# Nanobody recognition of a bacterial hydroxymethylglutaryl-CoA reductase

The target was a bacterial hydroxymethylglutaryl-CoA reductase, possibly a single domain of it.

Target sequence: MDIEIFTLCDAAADYQGRLNILGVFDTIFASQMPAMHPFCSAALRMRFQMIERGQHSLTLHIVDDDGNLVVPAIEGAFSVEIPGNSQIASANLILNLGQLRFKNYGEYAINLAIDSRQEATLPFWVREPPKG

Starting nanobody, numbered sequentially along the chain: EVQLVESGGGLVQAGGSLRLSCAASGFTVDDYQMGWYRQAPGKQRVVVASIASRFLFIYSNSVKGRFTISRDNAKNTVYLQMNSLKPEDTAVYYCAKFLESSGFNELDEIDYWGQGTQVTVSS

The predicted pose of the binder on its target:
Amino acid sequence: MDIEIFTLCDAAADYQGRLNILGVFDTIFASQMPAMHPFCSAALRMRFQMIERGQHSLTLHIVDDDGNLVVPAIEGAFSVEIPGNSQIASANLILNLGQLRFKNYGEYAINLAIDSRQEATLPFWVREPPKG
Amino acid sequence: EVQLVESGGGLVQAGGSLRLSCAASGFTVDDYQMGWYRQAPGKQRVVVASIASRFLFIYSNSVKGRFTISRDNAKNTVYLQMNSLKPEDTAVYYCAKFLESSGFNELDEIDYWGQGTQVTVSS
């Protein structure tokens, strides 16, 4: 399978198979620590081949630079079904994330694993706001 | 007018099976993300399974391998096939139409709920 889109954004929506992404970012600004980010989304578009039909597991880890989880691991299962004579299908997945709590400024990552194999990593940063 | 009507709940012995149905009217189920939630007494309503797209079907870890979500577009109906039922599956089961999300977790916004159907699994 291929990960065609994997991004962090303020919000995402799937309108009849069209993935809408609002406010792509890689940095959360906070004036003090500890900080809480109330809501954002990870928007995903995956492409499957016919041989990838059936059951899969998904794990999403949000980690700090020491590898500690920011939230409990996000885990799920999914099934890929490709009806008719199609050889390829693409699907959107929106992972809504709430109340992300950060103890430190620095680099973080969102790690995506499918069937216990890491498929993608998405770095992001928590920083003090720019002087302005 | 949008309506979701669940049926197929009941009392079943542990290890048994039930099939829930959600008959939809006022929209076409194939055009939207649809799902099943459940609420045990004193607990929050949680997602069990969802149809995120025509090709992607999502399950909570507690039901994976035992439950199957499906749809019949000709009948405009969504199903939940529940196999190997456990007492922990006892809950009111709700059909849901999502607003514009994947149905992956409880943070997703629900456009319409059904009235619910009781499932009771005895030991």

Every structure described here, and every gain, loss or lack of change in binding, was a computational estimate rather than a measurement.

## CDR3 beside target residues 13 to 16

The first design changed Glu100 to Asn in the binder's CDR3. The glutamate had rested against target Ala13 and shared a backbone hydrogen bond with target Asp14. The substitution was predicted to boost binding, and this design became the reference, the best so far and the basis for further changes.

Asn100 traded those contacts for a backbone hydrogen bond to target Asn96. In CDR1, Asp31 and Gln33 gained hydrogen bonds to target Gln16 and Asp14, while binder Asn61 and Asp108 lost theirs. Removing a negative charge near target Asp14 may have eased repulsion.

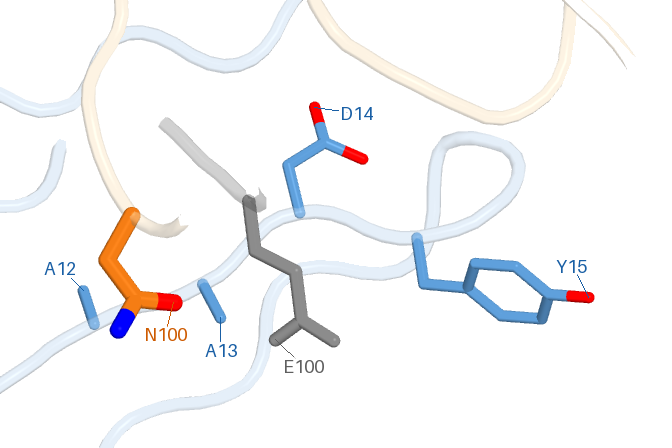
Glu100 to Asn, with the old side chain in gray, the new one in orange, and target Ala13, Asp14 and Tyr15 in blue. The close-ups each come from a single predicted structure, whose polar contacts are dashed; the discussion ignores those that don't recur across predictions.

## Serines facing target residues 91 to 94

In CDR2, Ser53, which lay against target Ala91, was changed to Thr. This design was predicted to bind much more weakly, and it could not be placed reliably on the target. Threonine keeps the hydroxyl but adds a methyl branch, for which there may have been no room.

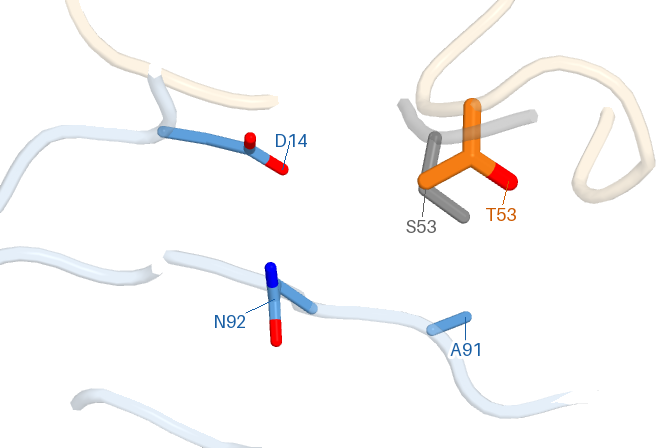
Ser53 to Thr, near target Asp14, Ala91 and Asn92.

Binder Ser102 touched target Leu93 and Ile94 and hydrogen-bonded to the backbone of the latter. Changing Ser102 to Phe was predicted to diminish binding sharply, and no dependable binding geometry emerged. The ring could not replace the hydroxyl's bond and was probably too bulky so close to the strand.

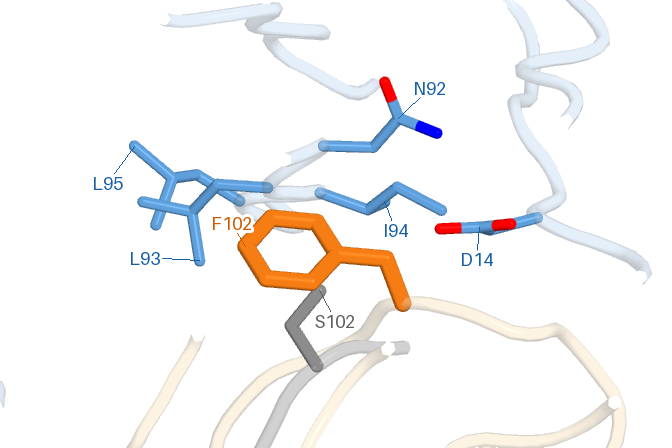
Ser102 to Phe, overlaid on the reference pose beside target Asp14, Leu93 and Ile94.

## CDR2 along target residues 77 to 81, and the flanking loops

The next design combined Phe55 to Met with Phe57 to Gln. These binder residues had made backbone hydrogen bonds with target Glu81 and Ser79, respectively. Both touched Glu81, and Phe55 also met target Pro83 and Ala89. The pair was predicted to diminish binding greatly, leaving the complex poorly defined. Flexible side chains may have supported the backbone pairing less well, though neither substitution was tested alone.

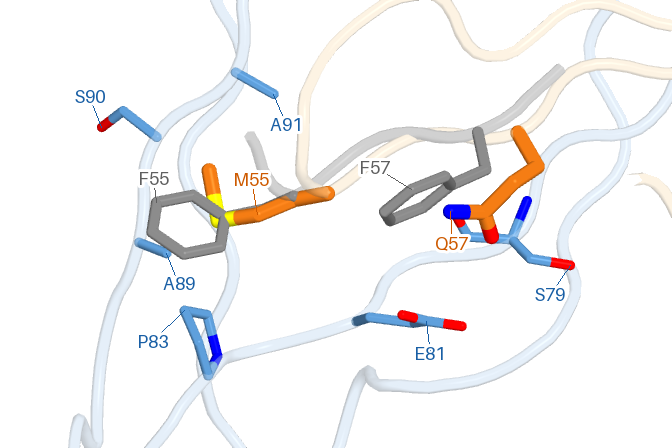
Phe55 to Met and Phe57 to Gln, with target Ser79, Glu81, Pro83 and Ala89.

Ser53 to Met was paired with Leu107 to His. The serine had contacted target Ala91, while the CDR3 leucine lay over target Asn96 and Leu97 and made a backbone hydrogen bond to the former. The resulting nanobody was predicted to bind far more weakly and had no trustworthy placement. Crowding at position 53, poorer nonpolar contact at 107, or both could have been responsible.

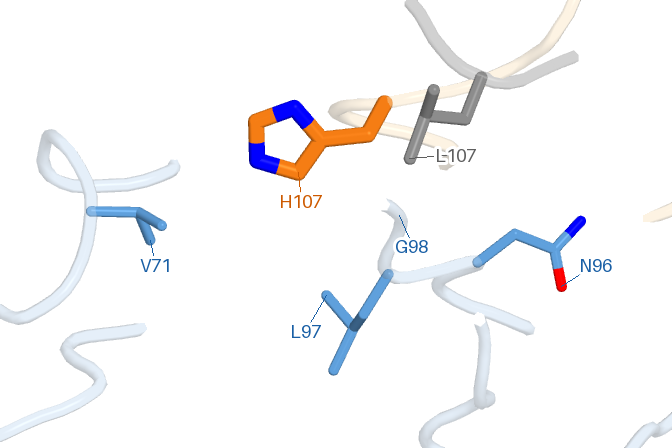
Leu107 to His, beside target Asn96, Leu97 and Gly98.

Another design changed Phe57 to Arg and Tyr59 to His. The old residues had paired through their backbones with target Ser79 and Ala77, and Phe57 had leaned on target Glu81. This combination was predicted to bind more tightly and became the reference.

Both backbone bonds persisted, and Arg57 added a salt bridge to target Glu81. Binder Asn61 recovered its hydrogen bond to target Glu75 and Asn100 paired with the backbone of target Asp14, although binder Asp31 lost its hold on target Gln16. Charge complementarity may have helped, but the effects of the two substitutions could not be separated.

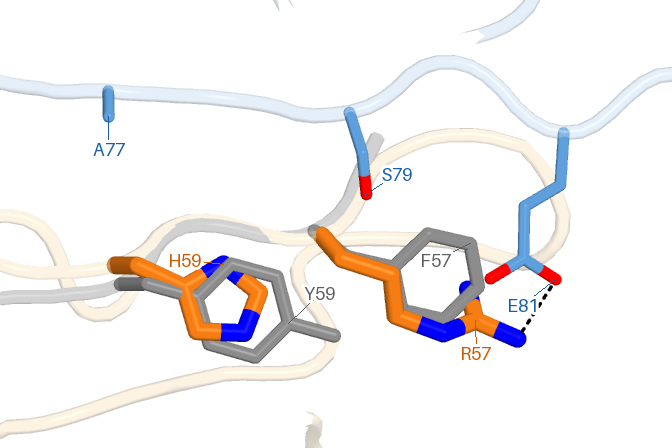
Phe57 to Arg and Tyr59 to His, along target Ala77, Ser79 and Glu81.

Phe55 to Gln and Leu107 to Thr came next. The phenylalanine had covered target Pro83 and Ala89, and the leucine target Asn96 and Leu97. Together the substitutions were predicted to diminish binding severely, and the nanobody's position became uncertain. Making two hydrophobic contact residues polar plausibly weakened the grip of one or both loops.

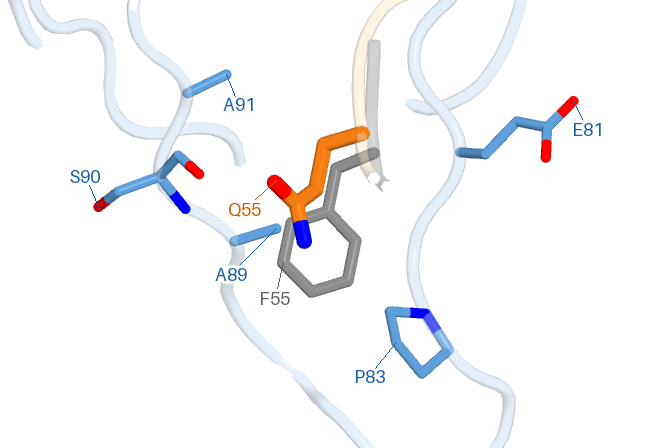
Phe55 to Gln, near target Glu81, Pro83 and Ala89.

Phe55 to Val was then combined with Arg57 to Pro. Phe55 had touched target Pro83 and Ala89, while Arg57 held target Ser79 by its backbone and Glu81 by its charge. The design was predicted to bind much more weakly, with no credible bound arrangement. Proline was the likelier cause, since it lacks the amide hydrogen used in strand pairing and cannot form a salt bridge.

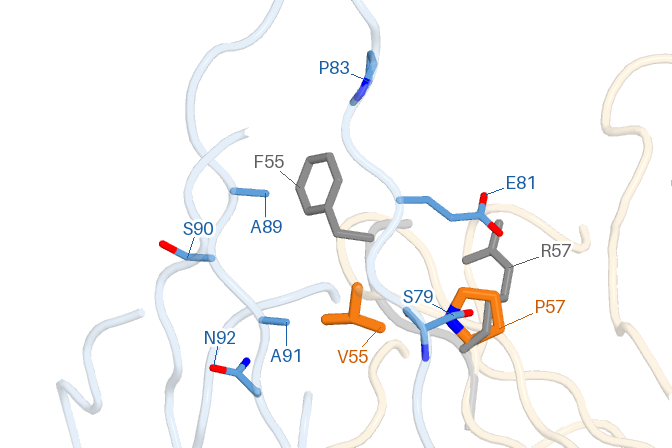
Phe55 to Val and Arg57 to Pro, overlaid on the reference pose with target Ser79, Glu81 and Ala89.

Binder Ile58 only grazed target Ala77, Phe78 and Leu93. The substitution of Ile58 to Tyr was predicted to diminish binding greatly, and the complex could not be modelled with confidence. Such light contacts did not explain the loss, although isoleucine may have helped to shape the CDR2 strand.

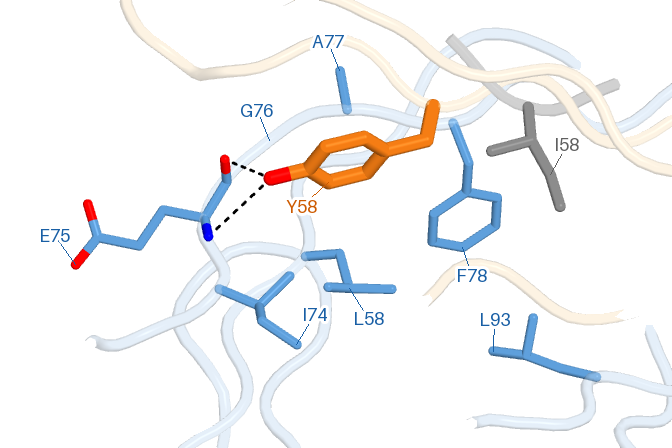
Ile58 to Tyr, facing target Ala77, Phe78 and Leu93.

Asp31 to Gly and Ala52 to Gly removed two binder side chains that had brushed target Gln16 and Asp14, respectively. This nanobody was predicted to bind far more weakly and lacked a well-defined orientation. Little direct contact was at stake, so the cost may have come from the backbone freedom that glycine allows.

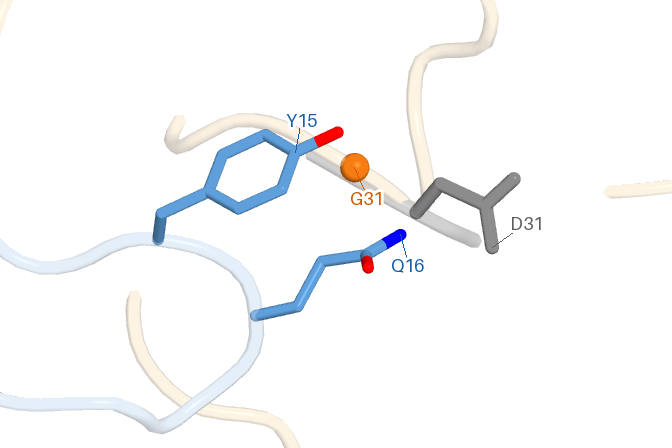
Asp31 to Gly, beside target Tyr15 and Gln16.

## The surface around target Ala89 and Ala91

The following design joined Phe55 to Val with His59 to Tyr, restoring the starting residue at 59. Phe55 had sat against target Pro83 and Ala89, and His59 had paired with the backbone of target Ala77. The substitutions were predicted to boost binding substantially, and both were carried forward in the new reference.

Both positions kept their backbone bonds, and Val55 nestled against target Ala89 and Ala91. Binder Asn100 gained contact with target Ala13 and a hydrogen bond to target Tyr15, while the salt bridge from binder Arg57 disappeared. A compact, strand-favoring valine probably suited the two alanines, but the returning tyrosine may have shared the credit.

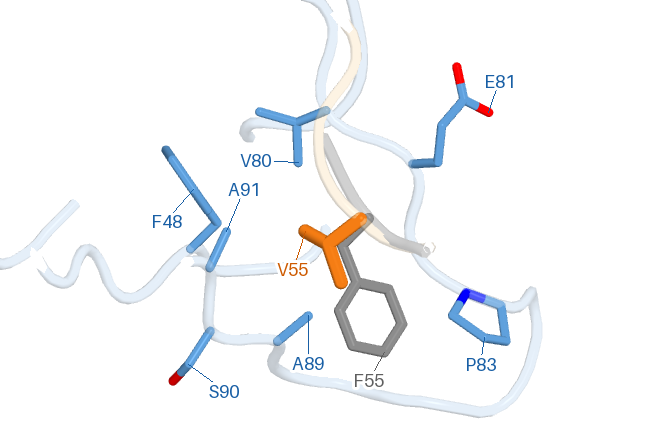
Phe55 to Val, with target Glu81, Pro83, Ala89 and Ala91.

Val55 to Lys and Leu107 to His replaced the binder residues lying on those alanines and on target Asn96 and Leu97. The design was predicted to bind much more weakly. Lys55 kept the backbone bond but lost target Ala91, and His107 extended its reach to target Gly98. CDR1 gained contacts, whereas binder Asn100 lost its hydrogen bonds to target Asp14 and Tyr15. A charged side chain may have fitted the nonpolar patch poorly, though the histidine could also have contributed.

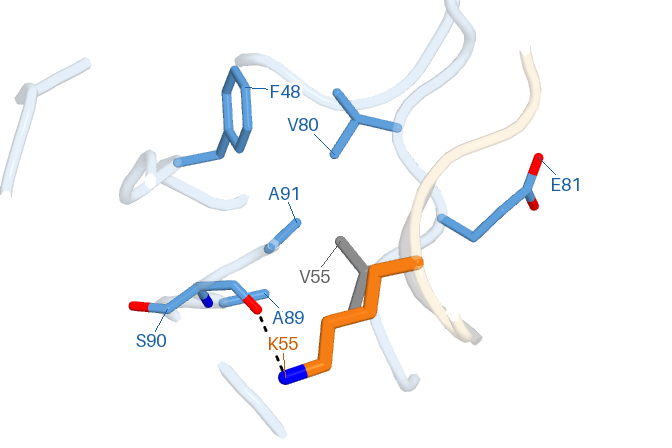
Val55 to Lys, near target Glu81, Ala89 and Ala91.

Ser53 to Gly removed a binder side chain that now only skimmed target Ala91. It was predicted to diminish binding, plainly though not drastically. Gly53 made no lasting target contact, and binder Gln33 and Asn100 lost hydrogen bonds to target Asp14 and Tyr15, respectively, even as the Arg57 salt bridge returned. Serine may have steadied the loop in a way that glycine could not.

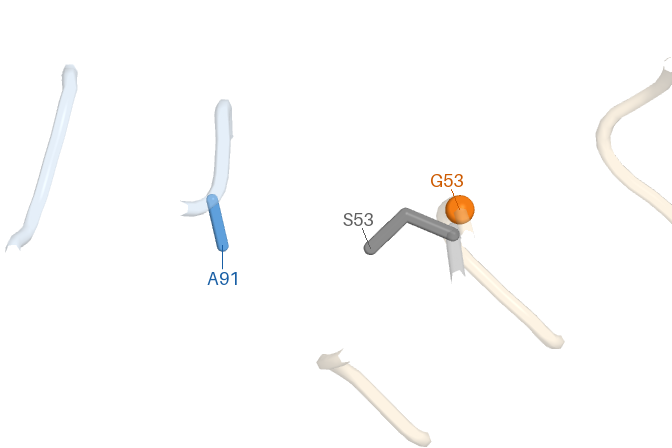
Ser53 to Gly, opposite target Ala91.

Val55 to Ala was tested with Ser102 to Asp. The valine had contacted target Ala89 and Ala91, and the serine target Leu93 and Ile94. With both changes, the nanobody was predicted to bind far more weakly. Ala55 retained only its backbone bond. Asp102 lost the serine's contacts and lay against the like-charged target Asp14, whose bonds to binder Gln33 and Asn100 vanished. Lost packing and electrostatic repulsion were both plausible causes.

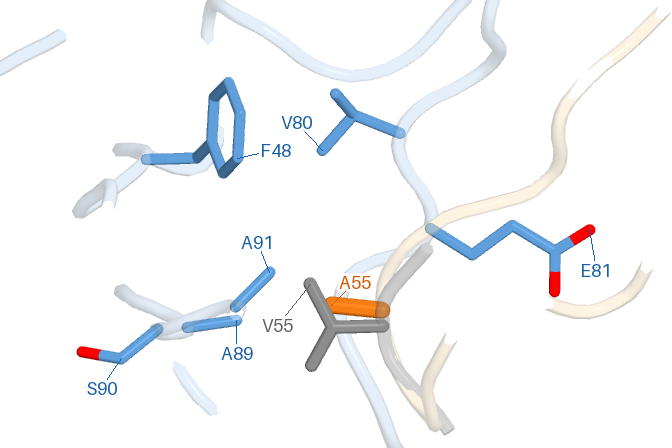
Val55 to Ala, with target Glu81, Ala89 and Ala91.

Ser53 to Met was then made alone, at the binder's slight contact with target Ala91. The substitution was predicted to diminish binding steeply. Met53 reached target Gln16 and the Arg57 salt bridge formed, but binder Leu56 parted from target Leu93 and binder Gln33 lost its bond to target Asp14. Taken with threonine and glycine, this suggested a position that needed a side chain but had room for only a small one.

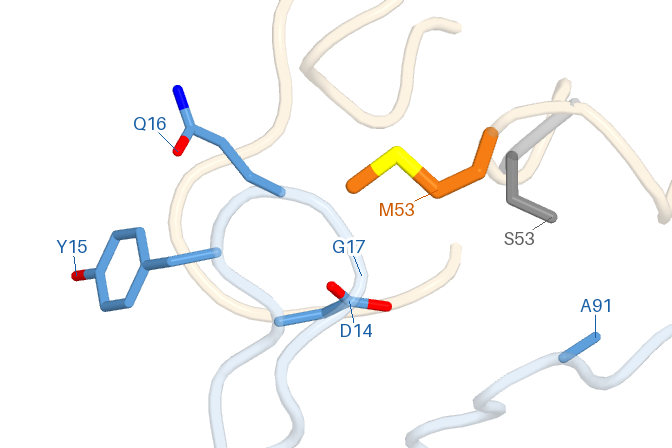
Ser53 to Met, among target Asp14, Gln16 and Ala91.

## The CDR2 strand and the CDR3 contacts around target Asn96

One design combined Ile58 to Ser with Leu107 to Tyr. The isoleucine had lightly touched target Ala77, Phe78 and Leu93, and the leucine had rested on target Asn96 and Leu97. It was predicted to bind much more weakly than the reference. Ser58 hydrogen-bonded to the backbone of target Ala77, and Tyr107 added contact with target Gly98. However, binder Tyr59 lost its own bond to Ala77, and binder Gln33 and Asn61 also lost hydrogen bonds. The new contacts seemed to come at the expense of the established pairing.

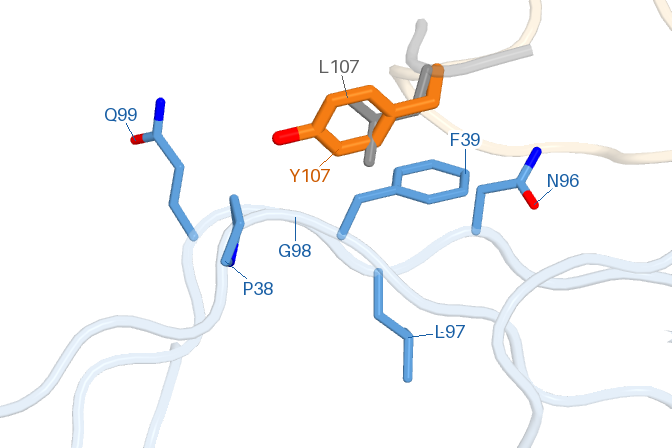
Leu107 to Tyr, near target Phe39, Asn96, Leu97 and Gly98.

Ile58 to Val accompanied Phe104 to Ser. Binder Ile58 had made only glancing contacts, whereas Phe104 had occupied a hydrophobic patch formed by the target's Leu58, Ile74, Gly76 and Leu95. The pair was predicted to diminish binding greatly. Val58 kept the same faint contacts, but Ser104 left the patch and hydrogen-bonded to target Asn96, and binder Gln33, Leu56 and Asn100 lost interactions too. Loss of the ring was the more likely cause, although it was not isolated.

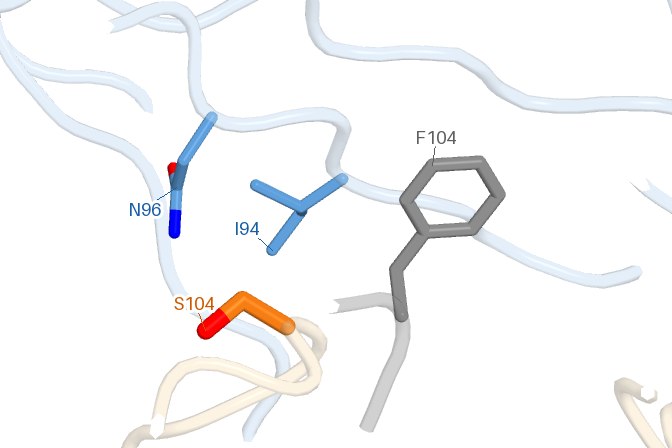
Phe104 to Ser, with the reference binder overlaid on the new pose beside target Ile94 and Asn96.

Val55 to Asp was combined with Tyr59 to Ile. The old residues had paired with the backbones of target Glu81 and Ala77, and the valine had covered target Ala89 and Ala91. This design was predicted to bind far more weakly, and no reliable complex was obtained. A carboxylate on a nonpolar patch near target Glu81 was probably unfavorable, while the isoleucine's share remained unknown.

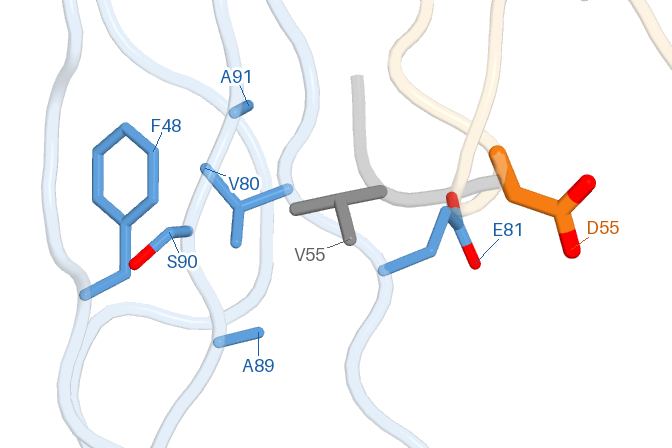
Val55 to Asp, overlaid on the reference pose with target Glu81, Ala89 and Ala91.

## The interface as a whole

The best design overall was the reference formed by Phe55 to Val and His59 to Tyr. It differed from the start by Phe55 to Val, Phe57 to Arg and Glu100 to Asn. It was predicted to bind much more tightly than the starting nanobody, and its interface was modelled with confidence.

Final sequence: EVQLVESGGGLVQAGGSLRLSCAASGFTVDDYQMGWYRQAPGKQRVVVASIASRVLRIYSNSVKGRFTISRDNAKNTVYLQMNSLKPEDTAVYYCAKFLNSSGFNELDEIDYWGQGTQVTVSS

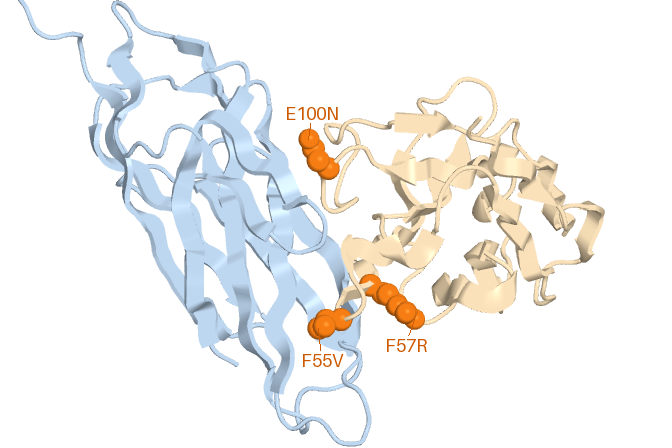
The final complex, with the target in pale blue, the binder in pale orange and the side chains that differ from the start as orange spheres.

The predictions favored a binder whose CDR2 paired with the target's backbone, joining positions 55, 57 and 59 to target Glu81, Ser79 and Ala77. The best combination had a compact hydrophobic valine at 55, arginine at 57 and tyrosine at 59, with a small serine at 53 and isoleucine at 58. Between them, binder Leu56 lay against target Phe48, Phe78, Ala91 and Leu93. The salt bridge to target Glu81 was a poor guide, being absent from the best design and present in several predicted to bind more weakly.

In CDR3, the predictions favored a neutral polar residue at 100, a small hydrogen-bonding one at 102, an aromatic ring at 104 and leucine at 107, with binder Asn105 and Asp108 bonding to target Asn96. They disfavored negative charge near target Asp14, added bulk at binder positions 53, 58 and 102, and glycine at 53. Designs with proline at 57, glycines at 31 and 52, or polar replacements at 55, 104 or 107 also fared poorly, although that evidence came only from paired substitutions.